The starting design was a 68-residue minibinder that laid two helices, joined by a loop, across a largely helical face of its target, the IIA component of a PTS family lactose-N,N'-diacetylchitobiose-beta-glucoside (Lac) porter from Carnobacterium.

Target sequence: MRDERTLNLTEQALKIILHAGDGKLLTTEALKHLENGESMQAEKKLDQAQESLRIARGTQMDVIQMETNGQKVPHLHLFAHAQDILMTATSEWTMATHIAVLVNKEDT

Starting binder: DDDDDDDDEEEEEERRRALERVIEIAFEDVYDFLEANGEDEDDEDAEEILEAAEKVAMEAANEALNNQ

A model of the two together, with the target as the first chain:
Amino acid sequence: MRDERTLNLTEQALKIILHAGDGKLLTTEALKHLENGESMQAEKKLDQAQESLRIARGTQMDVIQMETNGQKVPHLHLFAHAQDILMTATSEWTMATHIAVLVNKEDT
Amino acid sequence: DDDDDDDDEEEEEERRRALERVIEIAFEDVYDFLEANGEDEDDEDAEEILEAAEKVAMEAANEALNNQ
């Protein structure tokens, strides 16, 4: 019988994957806007990506606060995988914000 | 100018389509993860992970339909 009393490690890991993936997609859309000179739309997409990543990070923190003893290895590996995806999504977002700044400097 | 409602409607539809793509990509990622981790679909752990993935995807889709 699955433990349903509080949080399910596997479900939380999958939520991280989903929200971090959304953040990656939004970040890519922002970069496309920057390529087209659409700075306002790019900023909106980066703000949306940041919110998705904040949700993923909050979900990660919930799992870190869980007692993970007794979890089966494949589920722990899934959580590690989810954290890798969140880390890459965060790095992509961070670089996109720097790119936006560099693009904006050419207006001066 | 006064056509912001039309832009919001179209952009909201694009976000729903993007969410569906993200869900699909997440399923493919999970499937690839299970294969690389040496699990097959008959394994109890693989079944639990796939069942949880379906649940999480359904919850995300419902939130997109019911919320702003």
């Amino acid at each position: 019988m699955r433990d349903e009393r509080t949080l399910n490690l596997t479900e939380q890991a999958l939520k991280i994957i989903l929200h971090a993936g959304d953040g990656k997609l939004l970040t890519t859309e922002a970069l496309k806007h920057l390529e087209n000179g659409e700075s306002m739309q790019a900023e909106k997409k980066l703000d949306q990506a940041q919110e998705s990543l904040r949700i993923a990070r909050g979900t990660q923190m919930d799992v870190i606060q869980m007692e993970t003893n007794g979890q089966k290895v494949p589920h722990l590996h899934l959580f590690a995988h989810a954290q890798d995806i969140l880390m890459t999504a965060t790095s992509e977002w961070t670089m996109a914000t720097h790119i936006a700044v560099l693009v904006n400097k050419e207006d001066t | 100018d006064d056509d912001d409602d039309d832009d919001d409607e179209e952009e909201e539809e694009e976000r729903r389509r993007a969410l569906e793509r993200v869900i699909e990509i997440a399923f493919e990622d999970v499937y690839d993860f299970l294969e690389a981790n040496g699990e097959d679909e008959d394994d109890e752990d693989a079944e639990e992970i796939l069942e949880a993935a379906e649940k999480v995807a359904m919850e995300a889709a419902n939130e997109a339909l019911n919320n702003q």

On the binder's first helix, Val22 rested against target Leu18, Asp22 and Leu25, while Asp29 and Phe33 met the patch around target His81. On the second, Asp45 and Glu48 paired with target Lys72, and Ile49, Ala52, Ala53 and Val56 followed the target from Thr10 to Lys15. Every structure here, and every gain, loss or tie, was computed rather than measured.

## Step 1: D45T and A52W

Binder Asp45, which formed a salt bridge with target Lys72 and touched Pro74, became threonine, and Ala52, beside target Thr10, became tryptophan. With both introduced, binding was predicted to weaken, so the start remained the working design.

Thr45 touched target Pro74 and His75 but had no charge to offer Lys72. Trp52 spread over target Asn8, Thr10 and Glu11, and binder Lys55 lost its salt bridge to that glutamate. Either broken charge pair could have outweighed the added packing.

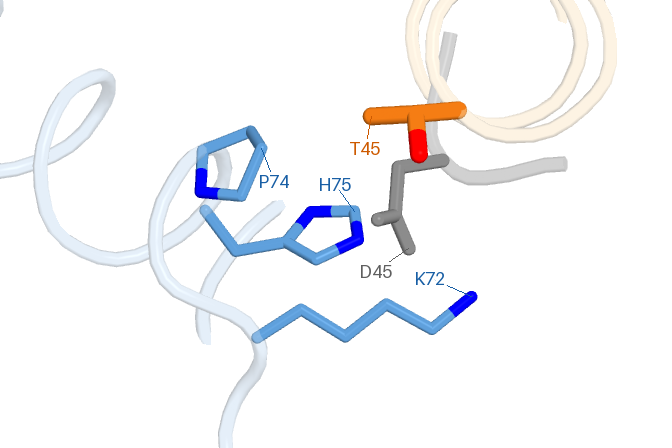
D45T beside target Lys72, Pro74 and His75, with the old side chain gray, the new one orange and target residues blue. Throughout, dashed lines are the polar contacts of just the one model drawn; the discussion ignores those that don't recur across predictions.

## Step 2: E11H and D29E

Binder Glu11 only grazed target Lys44 and Gln48, whereas Asp29 lay against target His81 and hydrogen-bonded to it. For the E11H and D29E variant, predicted affinity declined, and both mutations were dropped.

His11 found no lasting partner, and Glu29 left His81 for target Ile17 and Ile85. The longer acid may have placed its charge in unsuitably nonpolar surroundings, although neither mutation was tested alone.

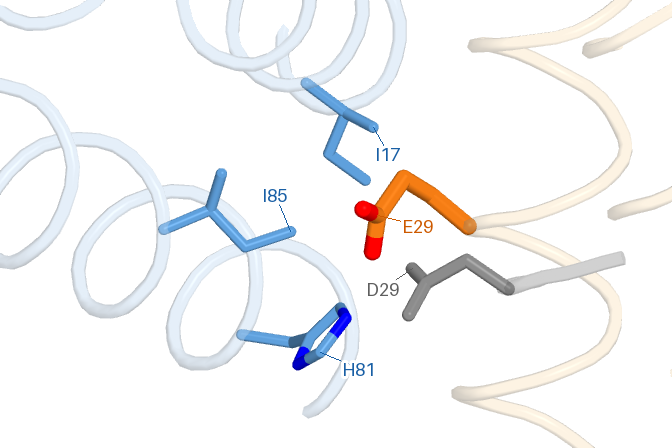
D29E with target Ile17, His81 and Ile85.

## Step 3: D45Q

Binder Asp45, the partner of target Lys72 and Pro74, was changed alone to glutamine. Against the working design, D45Q lost on predicted binding and was discarded.

Gln45 made no stable contact, and binder Glu48 lost its hydrogen bond to target His75. A longer, neutral amide apparently could not replace a short acid next to the lysine.

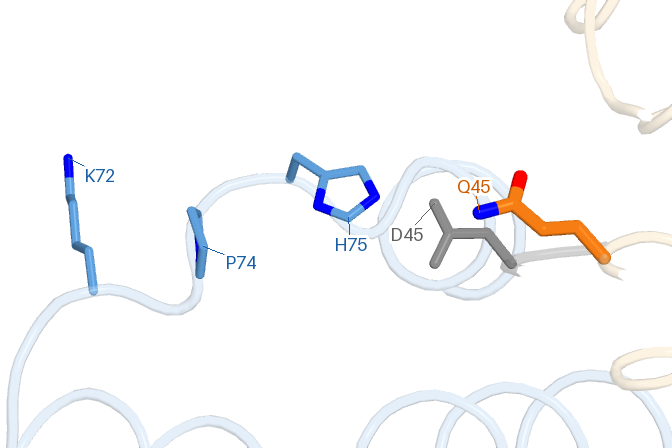
D45Q with target Lys72, Pro74 and His75.

## Step 4: F33L

Binder Phe33 nestled against target His77, Leu78 and His81. The binder bearing F33L was expected to stick less well than the working design, so phenylalanine stayed.

Leu33 reached His77 and Leu78 but not His81, and binder Ile49 also parted from target Leu78. The broad aromatic ring probably filled this patch more completely than leucine could.

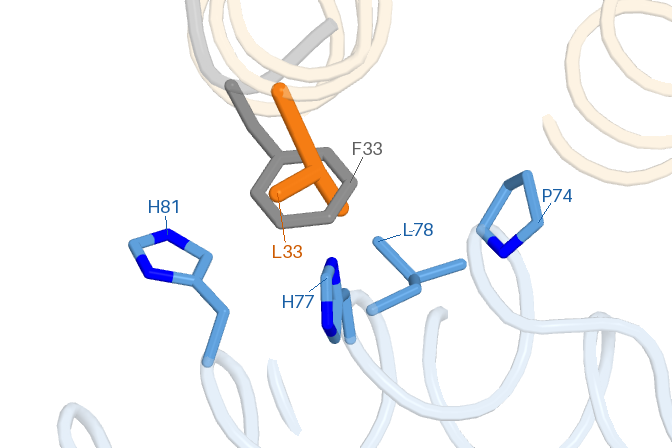
F33L among target Pro74, His77, Leu78 and His81.

## Step 5: A53L

Binder Ala53, whose methyl group touched target Leu14, became leucine. The prediction for A53L: a better binder, which became the working design.

Leu53 had the same partner, Leu14. The larger side chain plausibly buried more of that nonpolar surface, showing how a contact can improve without recruiting another residue.

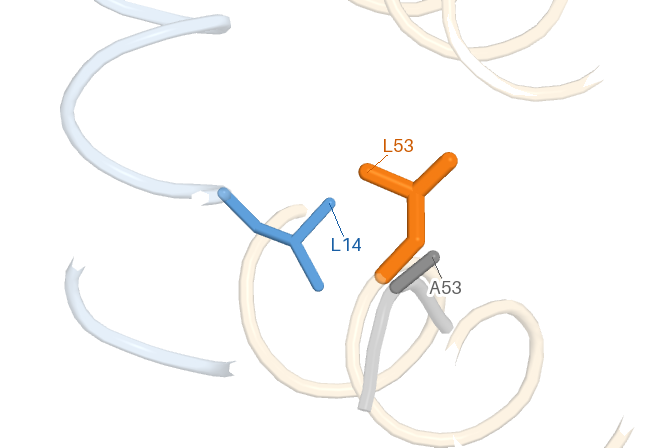
A53L next to target Leu14.

## Step 6: E11I and L53V

In the new working design, binder Glu11 formed a salt bridge with target Lys44, and Leu53 leaned on target Leu14. Owing to E11I and L53V together, the modelled complex weakened greatly, and neither was kept.

Ile11 held no contact, and binder Asp45 lost a hydrogen bond it had been making to target His75. Val53 still touched Leu14, but valine is shorter than leucine and less suited to helices. Lost polar bonds and thinner packing may both have contributed.

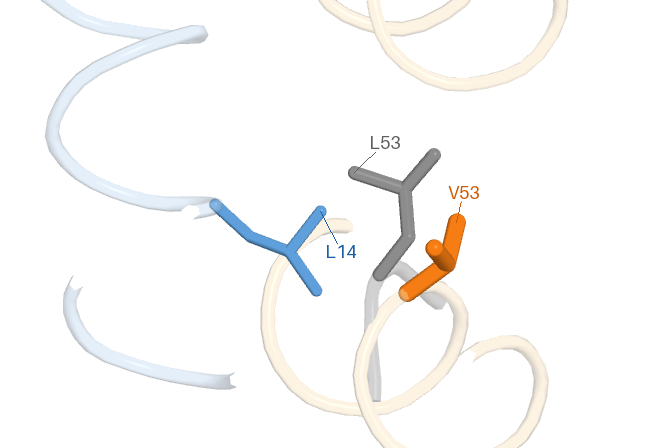
L53V next to target Leu14.

## Step 7: D45M

Methionine replaced binder Asp45, which engaged target Lys72, Pro74 and His75. With D45M introduced, computed binding weakened, and the aspartate was retained.

Met45 settled on none of these residues. Target His75 also lost its hydrogen bond with binder Glu48 and its contact with Ile49, which now touched target Leu14. Removing the aspartate seemed to disturb its neighbours too.

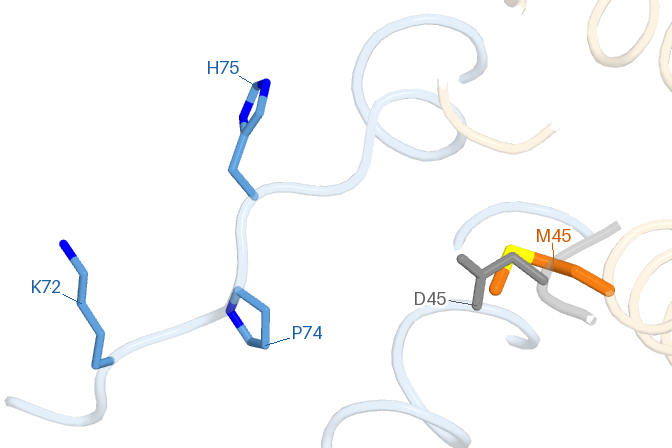
D45M with target Lys72, Pro74 and His75.

## Step 8: E48L

Binder Glu48 formed a salt bridge with target Lys72 and a hydrogen bond with His75. For the E48L variant, predicted affinity held steady, and the working design was unchanged.

Leu48 lay against target Arg2, Thr10 and His75. Meanwhile binder Glu44 hydrogen-bonded to the backbone of target Met1, and binder Glu51 paired with target Arg2. These gains may have offset the lost polar bonds.

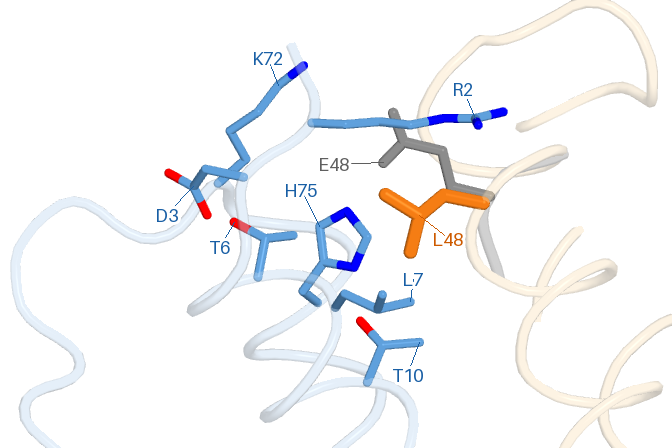
E48L with nearby target residues, including Arg2, Thr10, Lys72 and His75.

## Step 9: D29E and E48K

Binder Asp29, bonded to target His81, was lengthened again, while Glu48, the partner of target Lys72 and His75, had its charge reversed. The pair lost to the working design on predicted binding and was set aside.

This time Glu29 kept the His81 hydrogen bond and touched target Ile85, while Lys48 merely brushed His75. Unlike leucine, lysine gave up the bonds at position 48 with little in return, a plausible cause, though D29E may have shared the blame.

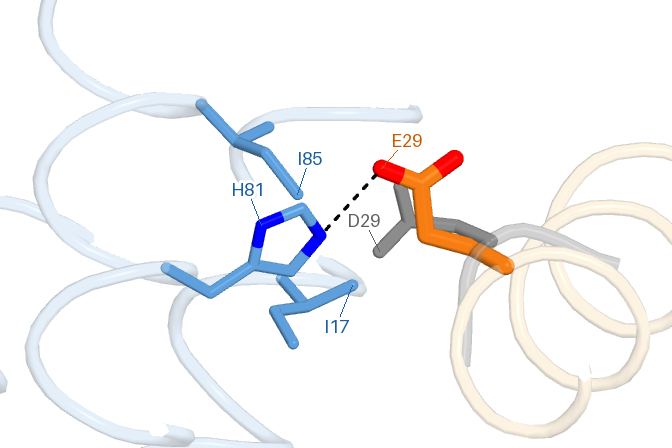
D29E with target Ile17, His81 and Ile85.

## Step 10: A18G and K55I

Binder Ala18 skimmed target Leu25, and Lys55 formed a salt bridge with target Glu11. The binder bearing A18G and K55I was predicted to stick about as well as the working design, and was not adopted.

Gly18 had no persistent contact and Ile55 only just reached target Arg5, but binder Glu59 gained a salt bridge to that arginine. One charge pair perhaps stood in for the other.

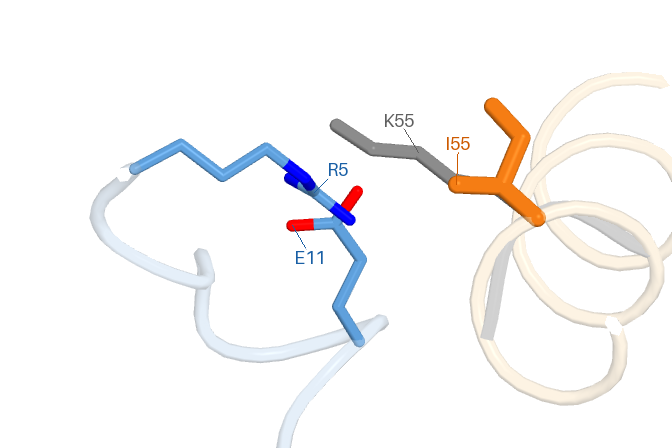
K55I near target Arg5 and Glu11.

## Step 11: R21Q

Binder Arg21, which rested on target Leu25, became glutamine. With R21Q, the modelled complex held together much as before, and arginine stayed.

Gln21 also rested on Leu25. The contact probably relied on the carbon stem that both side chains share, with little need for the positive charge.

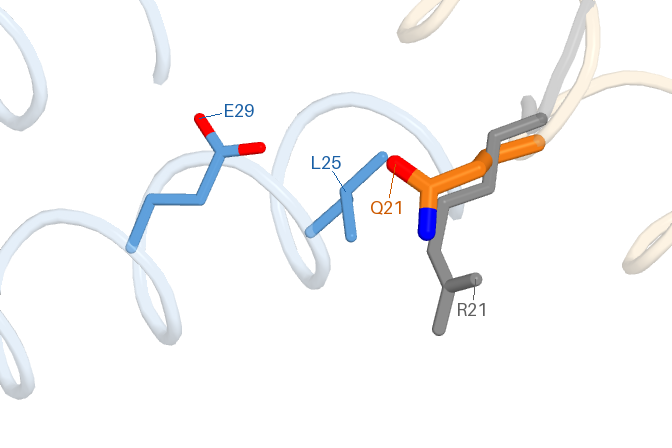
R21Q near target Leu25 and Glu29.

## Step 12: D45L and I49Y

Leucine replaced binder Asp45 beside target Lys72, Pro74 and His75, and tyrosine replaced Ile49, which sat among target Thr10, His75 and Leu78. Introducing both was predicted to weaken binding, and neither went forward.

Leu45 had no regular partner, and Tyr49 kept Thr10 and Leu78 but lost His75. Binder Glu48 lost its hydrogen bond to His75, and Val56 left target Leu14. The decline matched earlier replacements of Asp45, so the tyrosine's own effect remained uncertain.

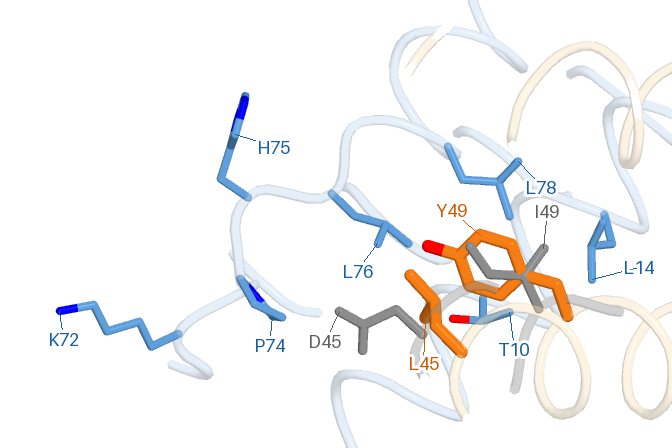
I49Y and D45L with target residues including Thr10, Leu14, Lys72, Pro74, His75 and Leu78.

## Step 13: E39L

Glu39, in the binder's loop, lay against target Pro74 and was changed to leucine. The computed verdict on E39L: a better binder, so it joined A53L in the working design.

Leu39 stayed on Pro74, and binder Asp45 gained packing against target His75. Proline's ring is nonpolar, so leucine probably suited it better than a carboxylate, which is costly to shield from water.

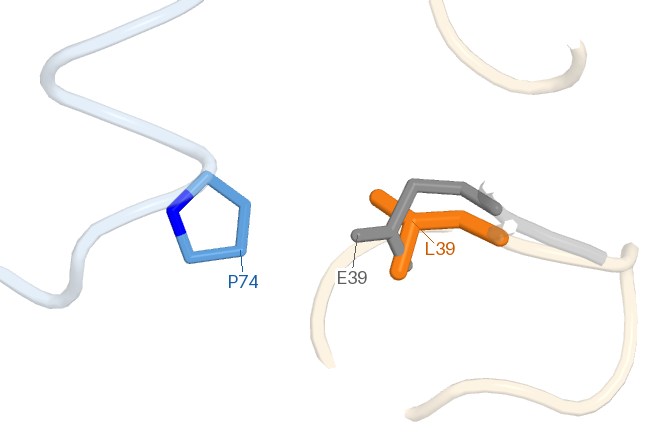
E39L next to target Pro74.

## Step 14: A18R and N37Q

Binder Ala18 scarcely reached target Leu25, and Asn37 hydrogen-bonded to target His77. Owing to A18R and N37Q, the complex was predicted to strengthen, and both entered the working design.

Arg18 formed a salt bridge with target Asp22 and lay along Leu25 and Leu26, despite approaching the like charge of target Lys45. Gln37 kept the His77 hydrogen bond and added packing there, while binder Ala26 and Val56 picked up target Leu18. Arginine's long stem and charged tip seemed well matched to this mixed surface, but the credit belonged to the pair.

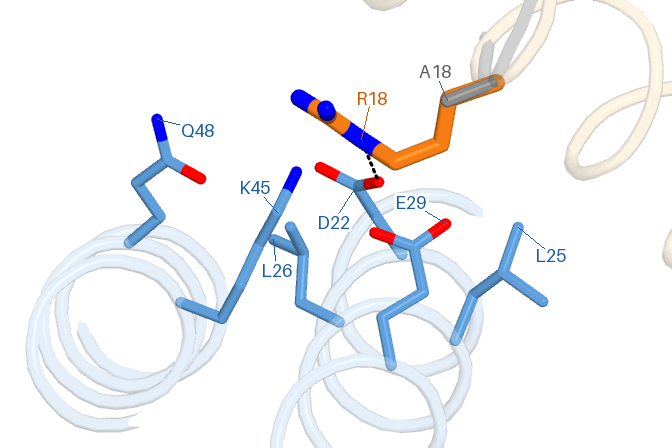
A18R with target Asp22, Leu25, Leu26, Glu29, Lys45 and Gln48.

## Step 15: E24D

Binder Glu24, which had no lasting contact with the target, was shortened to aspartate. For the E24D variant, computed affinity stayed about level, and the mutation was not kept.

Asp24 likewise stood clear. Binder Val22 gained target Gly21, while Ala26 and Val56 lost target Leu18, shifts that apparently had little net effect.

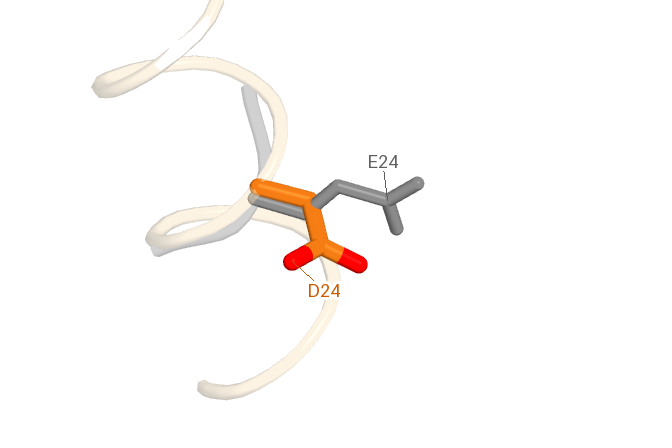
E24D, with no target residue near enough to draw.

## Step 16: D7E and A61M

Neither binder Asp7 nor Ala61 held on to the target. Against the working design, D7E with A61M roughly tied on predicted binding and was left behind.

Glu7 and Met61 found no partners either, which probably explained the tie. Elsewhere, binder Val22 gained target Gly21 and binder Ala26 lost target Leu18.

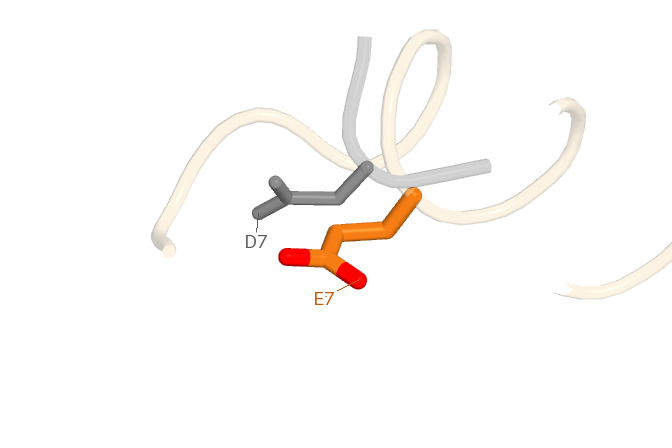
D7E, with no target residue close enough to show.

## Step 17: E11R and V56F

Binder Glu11 paired with target Lys44, and Val56 fitted among the target's own Glu11, Leu14, Lys15 and Leu18. The binder bearing E11R and V56F was expected to stick less well than the working design, and was rejected.

Arg11 put a positive charge near Lys44. Phe56 kept valine's partners, but binder Lys55 stopped packing against target Glu11, and binder Glu48 lost its bonds to target Lys72 and His75. Repulsion, a bulky ring nudging the second helix, or both could have been responsible.

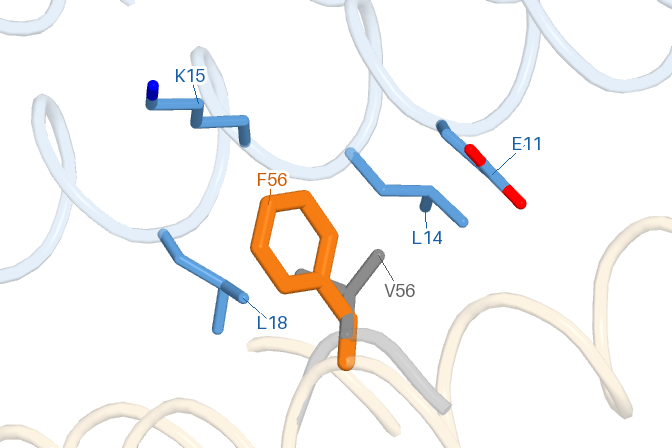
V56F among target Glu11, Leu14, Lys15 and Leu18.

## What the target wants from a binder

The best design overall carried A18R, N37Q, E39L and A53L. It was predicted to bind far better than the start, and its interface was modelled with confidence.

Final binder: DDDDDDDDEEEEEERRRRLERVIEIAFEDVYDFLEAQGLDEDDEDAEEILEALEKVAMEAANEALNNQ

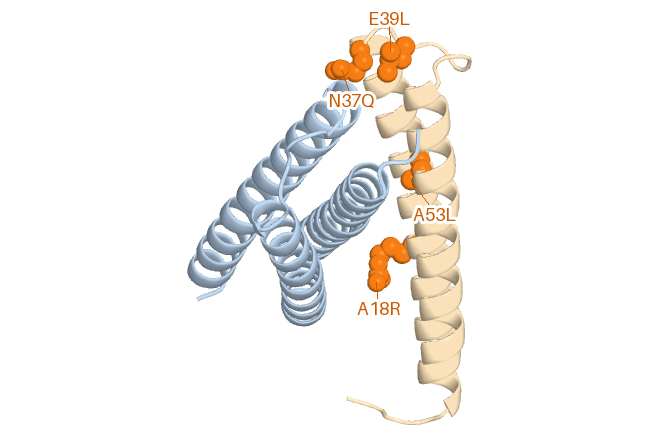
The whole final complex, with the target pale blue, the binder pale orange and side chains that differ from the start as orange spheres.

The predictions favored a binder with well-fitted nonpolar side chains: an aromatic ring at 33 against target His77, Leu78 and His81, leucine at 53 on target Leu14, and leucine at 39 on target Pro74. Binder Ile49 and Val56 completed this surface. Among polar contacts, they most clearly favored Asp45 beside target Lys72 and His75, since every variant replacing it fared worse. They also favored, as a pair, Arg18 reaching target Asp22 and Gln37 against target His77.

The changes to avoid were removing the acid at 45 and trading the ring at 33 for leucine. Paired mutations argued more tentatively against replacing binder Glu11 opposite target Lys44, lengthening Asp29 beside target His81, placing lysine at 48 or valine at 53, and putting large aromatics at 49, 52 or 56. Leucine at 48, glutamine at 21 and isoleucine at 55 appeared tolerable, while mutations away from the interface brought no predicted gain.